Mutating a minibinder against bacterial acylphosphatase

The target is a bacterial acylphosphatase with this sequence: MSETRYFRVSGTVQGVGFRVATQQTARRLSLAGWVRNRADGDVELVAAGKPRALDELTDWLHAGPAAARVTHVAVETGAPASSPDLADPFAVI

The starting design is a minibinder of 67 residues: SSAEYYLERIERFFELFKKEMVRQFKEGVDPAEFKGYVDDFLDDINQNFHYALEAYRRELEELEENQ

This is the structural model for those sequences.
Amino acid sequence: MSETRYFRVSGTVQGVGFRVATQQTARRLSLAGWVRNRADGDVELVAAGKPRALDELTDWLHAGPAAARVTHVAVETGAPASSPDLADPFAVI
Amino acid sequence: SSAEYYLERIERFFELFKKEMVRQFKEGVDPAEFKGYVDDFLDDINQNFHYALEAYRRELEELEENQ
Repeated sequence: MSETRYFRVSGTVQGVGFRVATQQTARRLSLAGWVRNRADGDVELVAAGKPRALDELTDWLHAGPAAARVTHVAVETGAPASSPDLADPFAVI
Repeated sequence: SSAEYYLERIERFFELFKKEMVRQFKEGVDPAEFKGYVDDFLDDINQNFHYALEAYRRELEELEENQ
């Protein structure tokens, strides 16, 4: 069973290795998808795979890598309209 | 200005980068992980320079329209 989730992560999350750490974590969890920066300073991602792996990713995103300071994680089911195709393995874009 | 906003963000990125590099060197960072972090940092810088340039271009267009 595979599920797709969209995440938007706010805080001190750009310039701190967030995207590469997210990729490493998602690949360890066997999740497909992508992560990218937003112009407003947030990081956004789509991940797809087993619900348990997505739950683990969700928990990890609230902390992020050591240099990050995460203030909010928004989660939605599915992917935004017109979003990039899911990458396997999970990719930074 | 909007361009200045992105340039100030870039300045903060360098402050965070220096702090994190000192931490990683003290902990004995794996070179492959270090390179990944640096590449991601440089890409963040590049993206925000592009945001700054687009903001500046938009300001010039607005000045031209108001003449």

Every structure described here, and every gain or loss, is a computational estimate rather than a measurement.

What does R9D/D40T do to the starting design? Binder R9 hydrogen-bonds to the backbone of target A39, while binder D40 lies against target G17 and V20 and forms a salt bridge with target R19. The mutant is predicted to be severely damaging, and no reliable bound arrangement emerges. Either the charge reversal or the lost salt bridge could be responsible.

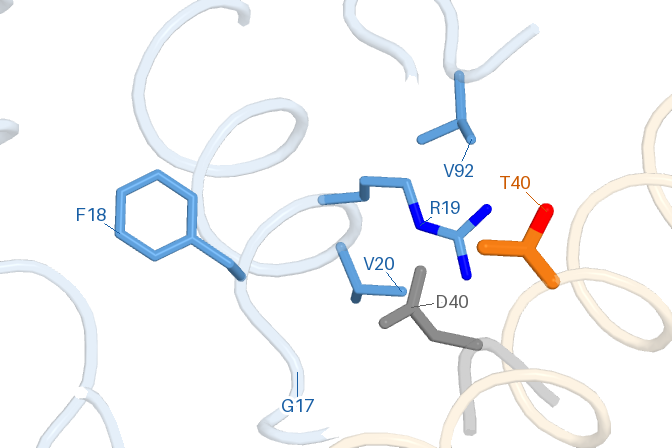
D40T is shown near target G17, F18, R19 and V20, with the old side chain gray, the new one orange and target residues blue. Each close-up shows one of several predicted models, with close polar atoms joined by dashes; the text counts only contacts that most of the models share.

How does D43L/Y51L fare? Both positions are on the binder's second helix, where D43 pairs with the charge of target R19 and Y51 rests on target R38 and A39. This mutant is a far poorer predicted binder, with no dependable placement on the target. Leucine offers neither a charge nor a broad ring, and either loss may matter.

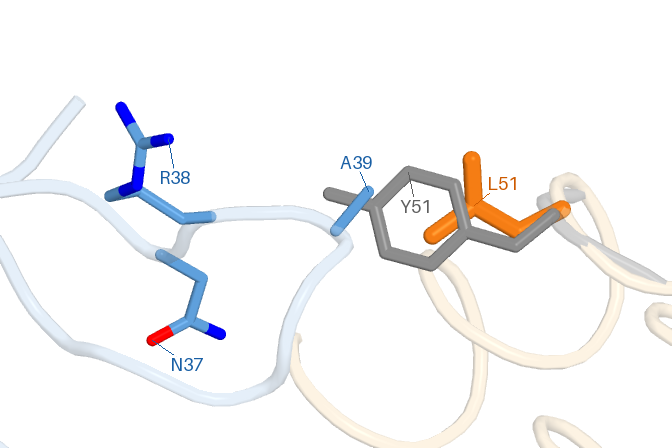
Y51L is overlaid on the earlier design's pose beside target N37, R38 and A39.

What follows from R9L/F13Y on the first helix? Binder R9 bonds to the target's A39 backbone, and binder F13 covers target Q14 and G15. Predicted affinity is much lower, and the bound position becomes uncertain. Leucine cannot donate arginine's hydrogen bond, and tyrosine's extra hydroxyl may fit badly, but the two effects are not separated.

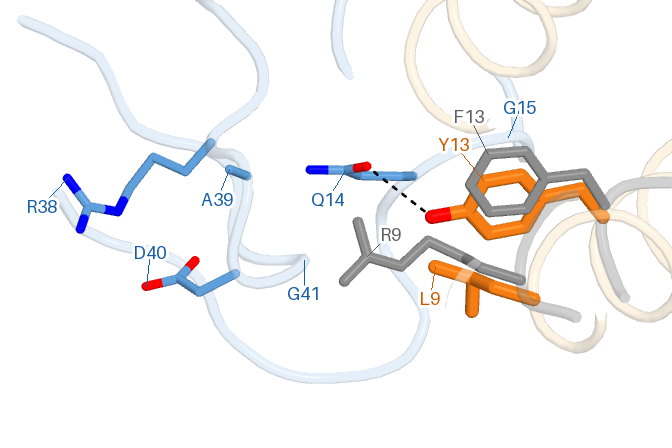
R9L and F13Y appear with target Q14, G15 and R38 through G41.

What about R9E alone? It puts an acid in place of the binder arginine that reaches the backbone of target A39. The mutant is far inferior by the score and yields no trustworthy complex, so a change here is enough to undo the predicted interface. The likely reason is that arginine donates a hydrogen bond to a backbone carbonyl, which glutamate, aspartate and leucine cannot do.

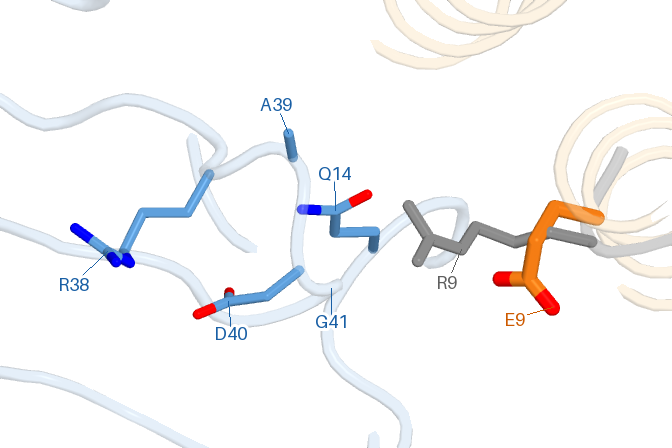
R9E is drawn among target Q14, R38, A39, D40 and G41.

How do the larger rings of F13W/F41W compare? Binder F13 contacts target Q14 and G15, and binder F41 meets the same glycine from the second helix. The pair is predicted to be highly damaging, leaving the binding geometry unresolved. Glycine lets neighbors approach its backbone closely, so there may be too little room for tryptophan at one or both positions.

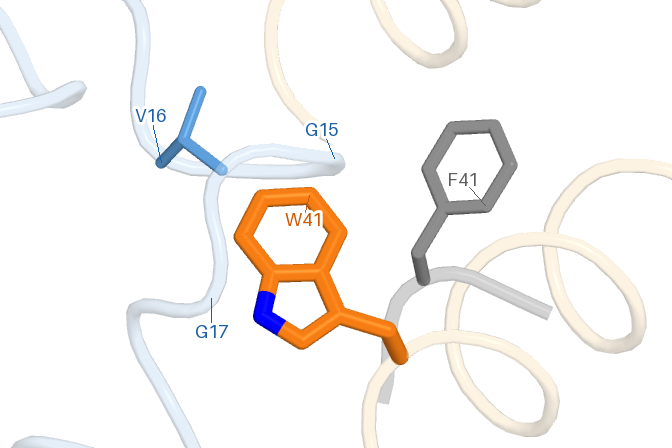
F41W is shown beside target G15, V16 and G17.

What is the effect of Y6Q/D44F? Binder Y6 only grazes target A39. Binder D44 sits against target G15, hydrogen-bonds to its backbone and to target N37, and forms a salt bridge with target R19. Predicted affinity is far lower, with no credible docking. Losing the aspartate's polar network seems the likelier cause, although Y6Q may contribute.

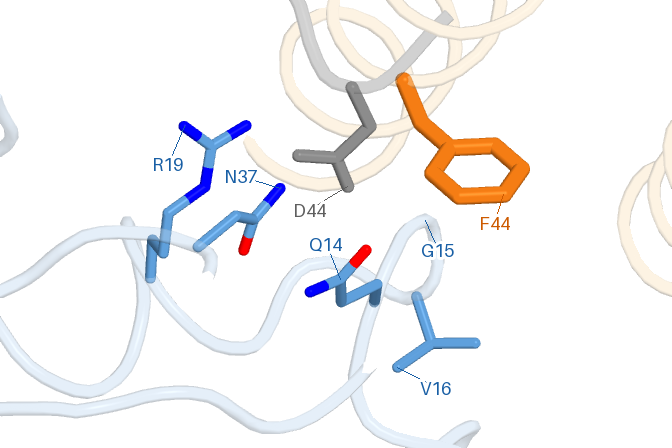
D44F appears with target Q14, G15, V16, R19 and N37.

Where does R9A/F13E leave the design? It replaces the binder arginine bonded to target A39 and the ring lying over target Q14 and G15. The result is a much poorer predicted binder whose contacts cannot be assigned reliably. Alanine removes the hydrogen-bond donor, and burying glutamate's charge in the ring's place would probably be costly too.

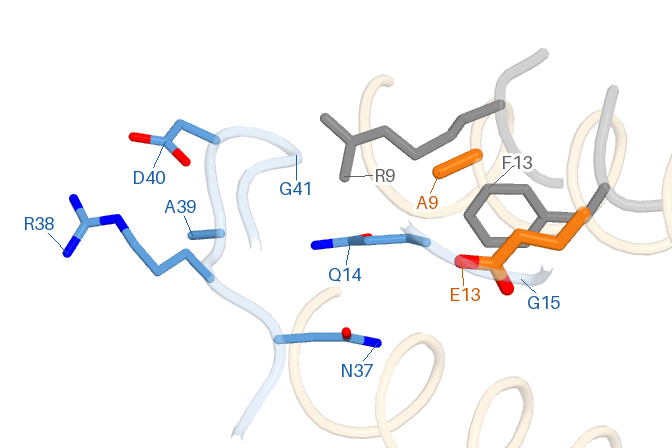
R9A and F13E are drawn with target Q14, G15 and N37 through G41.

What happens with Y37R/N48F? On the binder's second helix, Y37 leans on target V16 and G17, and N48 hydrogen-bonds to target Q14. By the score, this mutant is greatly inferior, and it finds no well-defined seat on the target. A charge at a nonpolar contact and a ring in place of a polar amide are both plausible mismatches.

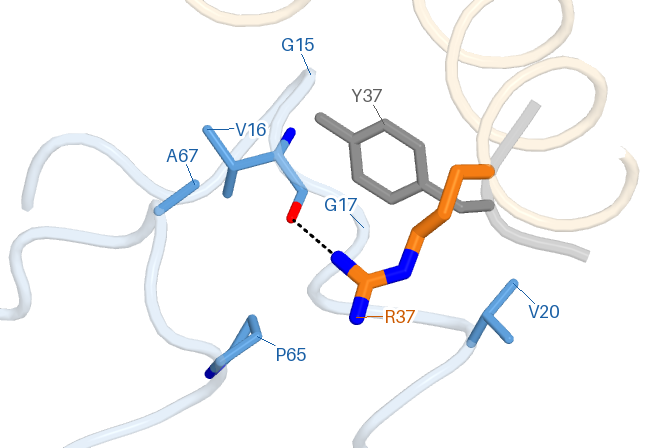
Y37R is shown near target G15, V16, G17, V20, P65 and A67.

How does the first helix respond to L16A/E20P? Binder L16 nestles against target T12 and V16, and binder E20 against target A67. Predicted affinity is lower, so the starting sequence remains the best design so far. Binder A16 only brushes target T12, V16 and A67, P20 keeps the contact with target A67, and binder Y37 trades target V16 for V20. Alanine probably leaves a gap, and proline may strain the helix.

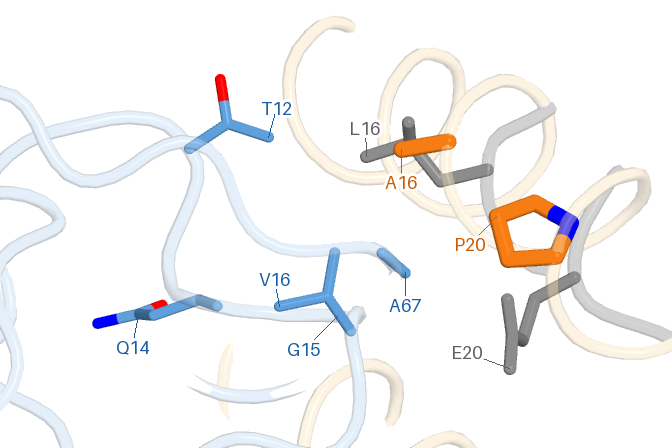
L16A and E20P appear beside target T12, V16 and A67.

What does Y5W/D40E bring? Binder Y5 lightly touches target D40, while the binder's own D40 contacts target G17 and V20 and pairs with target R19. The mutant is predicted to be advantageous and becomes the best design so far, with both mutations carried forward. Binder E40 keeps the aspartate's contacts, also lies against target R19, and hydrogen-bonds to the backbone of target F18, R19 and V20. Binder W5 skims target A39 and D40, and binder R9 gains a bond to the target's D40 backbone. Glutamate's extra methylene plausibly brings its carboxylate within reach of backbone NH groups, though neither mutation is tested alone.

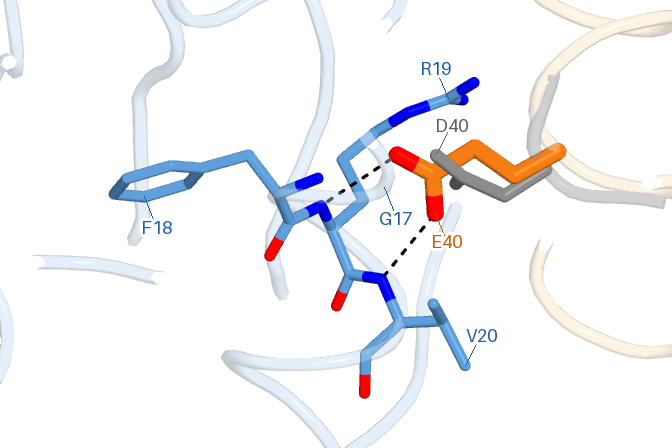
D40E is shown with target G17, F18, R19 and V20.

How does E40Q/D44V compare with this new design? Binder E40 bonds to the target backbone from F18 to V20, binder D44 bonds to target G15 and N37, and both pair with target R19. The mutant is a far poorer predicted binder, without a convincing bound structure. Neither replacement is charged, which suggests that the region around target R19 needs at least one of these acids.

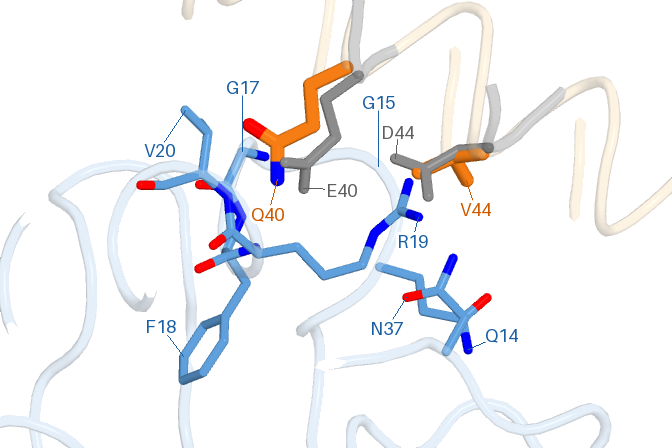
E40Q and D44V are overlaid on the earlier design's pose near target G15, F18, R19, V20 and N37.

What comes of adding a side chain with G36L? Binder G36, on the second helix, makes only faint contact with target V20. The mutant is superior by the score, and L36 joins the best design so far. The leucine settles against target V20, and binder E33 gains a hydrogen bond to target Q24. Better nonpolar packing is a likely reason, and leucine may also steady the helix more than flexible glycine does.

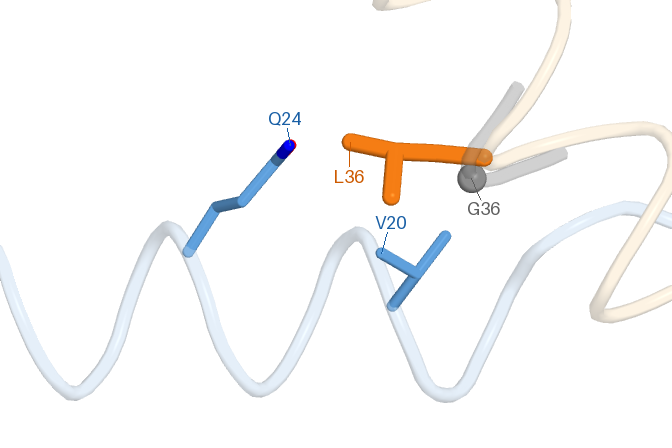
G36L is drawn beside target V20 and Q24.

What does Y37M do next door? The binder's tyrosine lies across target V16 and G17. The mutation is predicted to be damaging and is not kept. M37 makes no lasting contact, and binder L36 loses its hold on target V20, although binder E40 gains a backbone hydrogen bond with target R19. The rigid ring probably supports the local packing better than a flexible chain such as methionine or arginine.

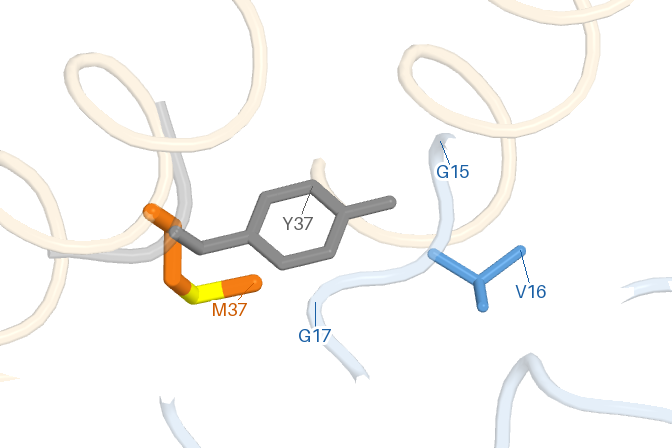
Y37M appears with target G15, V16 and G17.

How does M21A/Y51W turn out? Binder M21 has no persistent contact with the target, while binder Y51 rests on target R38 and A39. Predicted affinity is higher, and both mutations enter the best design so far. A21 also stays out of contact, whereas W51 spans target N37 as well as R38 and A39. The broader ring is the more visible explanation, but an indirect effect of M21A cannot be excluded.

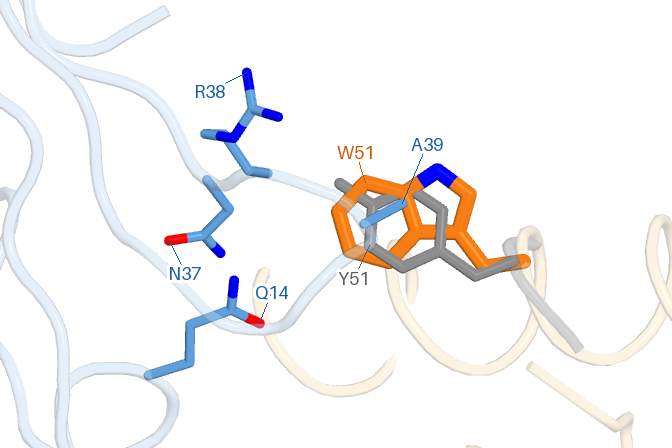
Y51W is shown near target Q14, N37, R38 and A39.

What changes with F13Q/E20M? Binder F13 covers target Q14 and G15, and binder E20 meets target A67. The mutant is far inferior by the score and is set aside. Both new side chains retain those partners, and binder E40 gains a backbone hydrogen bond with target R19, but binder L16 loses target T12 and binder Y37 loses target V16. A polar group at position 13 may loosen the surrounding packing, though the contacts do not fully explain so large a drop, and E20M may share the blame.

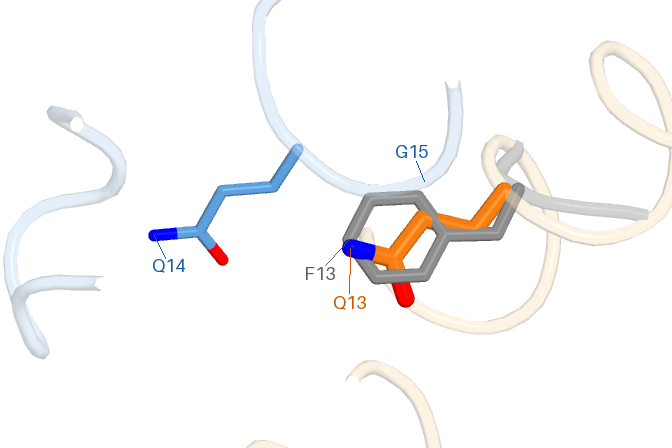
F13Q is drawn with target Q14 and G15.

What is the result of W5K/R23G? In the best design so far, binder W5 now lies against target D40, and binder R23 just reaches target A66. This mutant is a poorer predicted binder, and neither mutation is retained. K5 and G23 make no stable contact, binder R9 loses its bond to the target's D40 backbone, and binder L16 parts from target T12 and V16. Tryptophan may help position R9, or glycine may loosen the first helix.

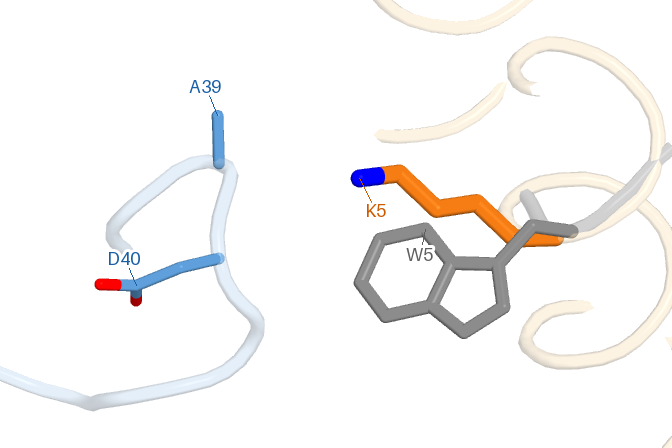
W5K appears beside target A39 and D40.

How does F13L perform on its own? It replaces the binder ring over target Q14 and G15 with a smaller side chain that is still nonpolar. Predicted affinity is lower, so F13 stays. L13 keeps target Q14 but loses G15, while binder Y37 gains a hydrogen bond to that glycine's backbone. Hydrophobicity alone seems insufficient, and a need for phenylalanine's size and flat, nonpolar face would also fit the mutants carrying tyrosine, tryptophan, glutamate or glutamine here.

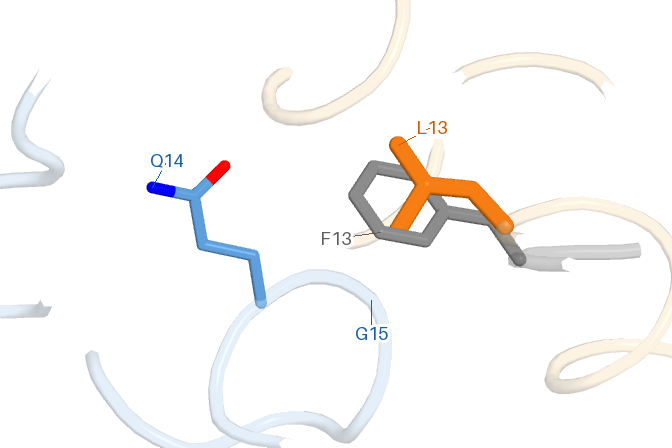
F13L is shown with target Q14 and G15.

The best design overall carries Y5W/M21A/G36L/D40E/Y51W. It is a far better predicted binder than the start, with a confidently modelled interface, and has this sequence: SSAEWYLERIERFFELFKKEAVRQFKEGVDPAEFKLYVDEFLDDINQNFHWALEAYRRELEELEENQ

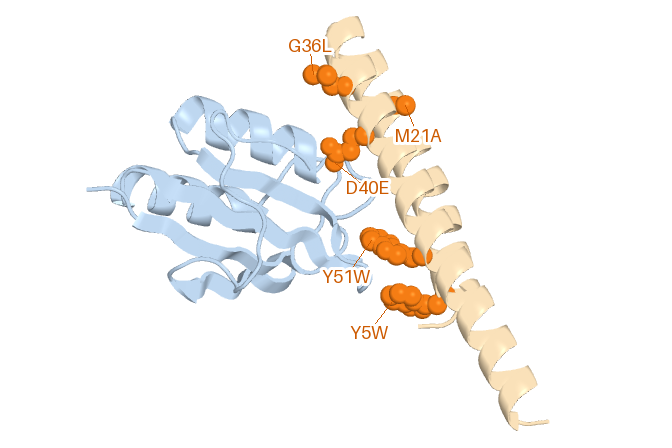
The whole final complex shows the target in pale blue and the binder in pale orange, with side chains that differ from the start as orange spheres.

Against this target, the predictions favor a binder that presents acids to the stretch from G15 to V20 and surrounds them with well-fitted nonpolar side chains. Glutamate at binder position 40 reaches the backbone of target F18, R19 and V20, and joins binder D43 and D44 in pairing with target R19. Binder D44 also bonds to target G15 and N37, and the amides of binder Q47 and N48 bond to target N37 and Q14, respectively. Binder position 9 favors arginine, which bonds to the backbone of target A39 and D40, with binder Y6 also bonding to A39 in the final model.

For packing, single mutations support the binder's F13 over target Q14 and G15, L36 against target V20, and Y37 across target V16 and G17. Paired mutations suggest, less directly, leucine at binder position 16 and tryptophan at 5 and 51. The predictions argue against replacing binder R9 or giving up the rings of F13 and Y37. On the evidence of double mutants, they also disfavor neutralizing the acids facing target R19, crowding target G15 with larger rings, and putting proline or glycine into the binder's first helix.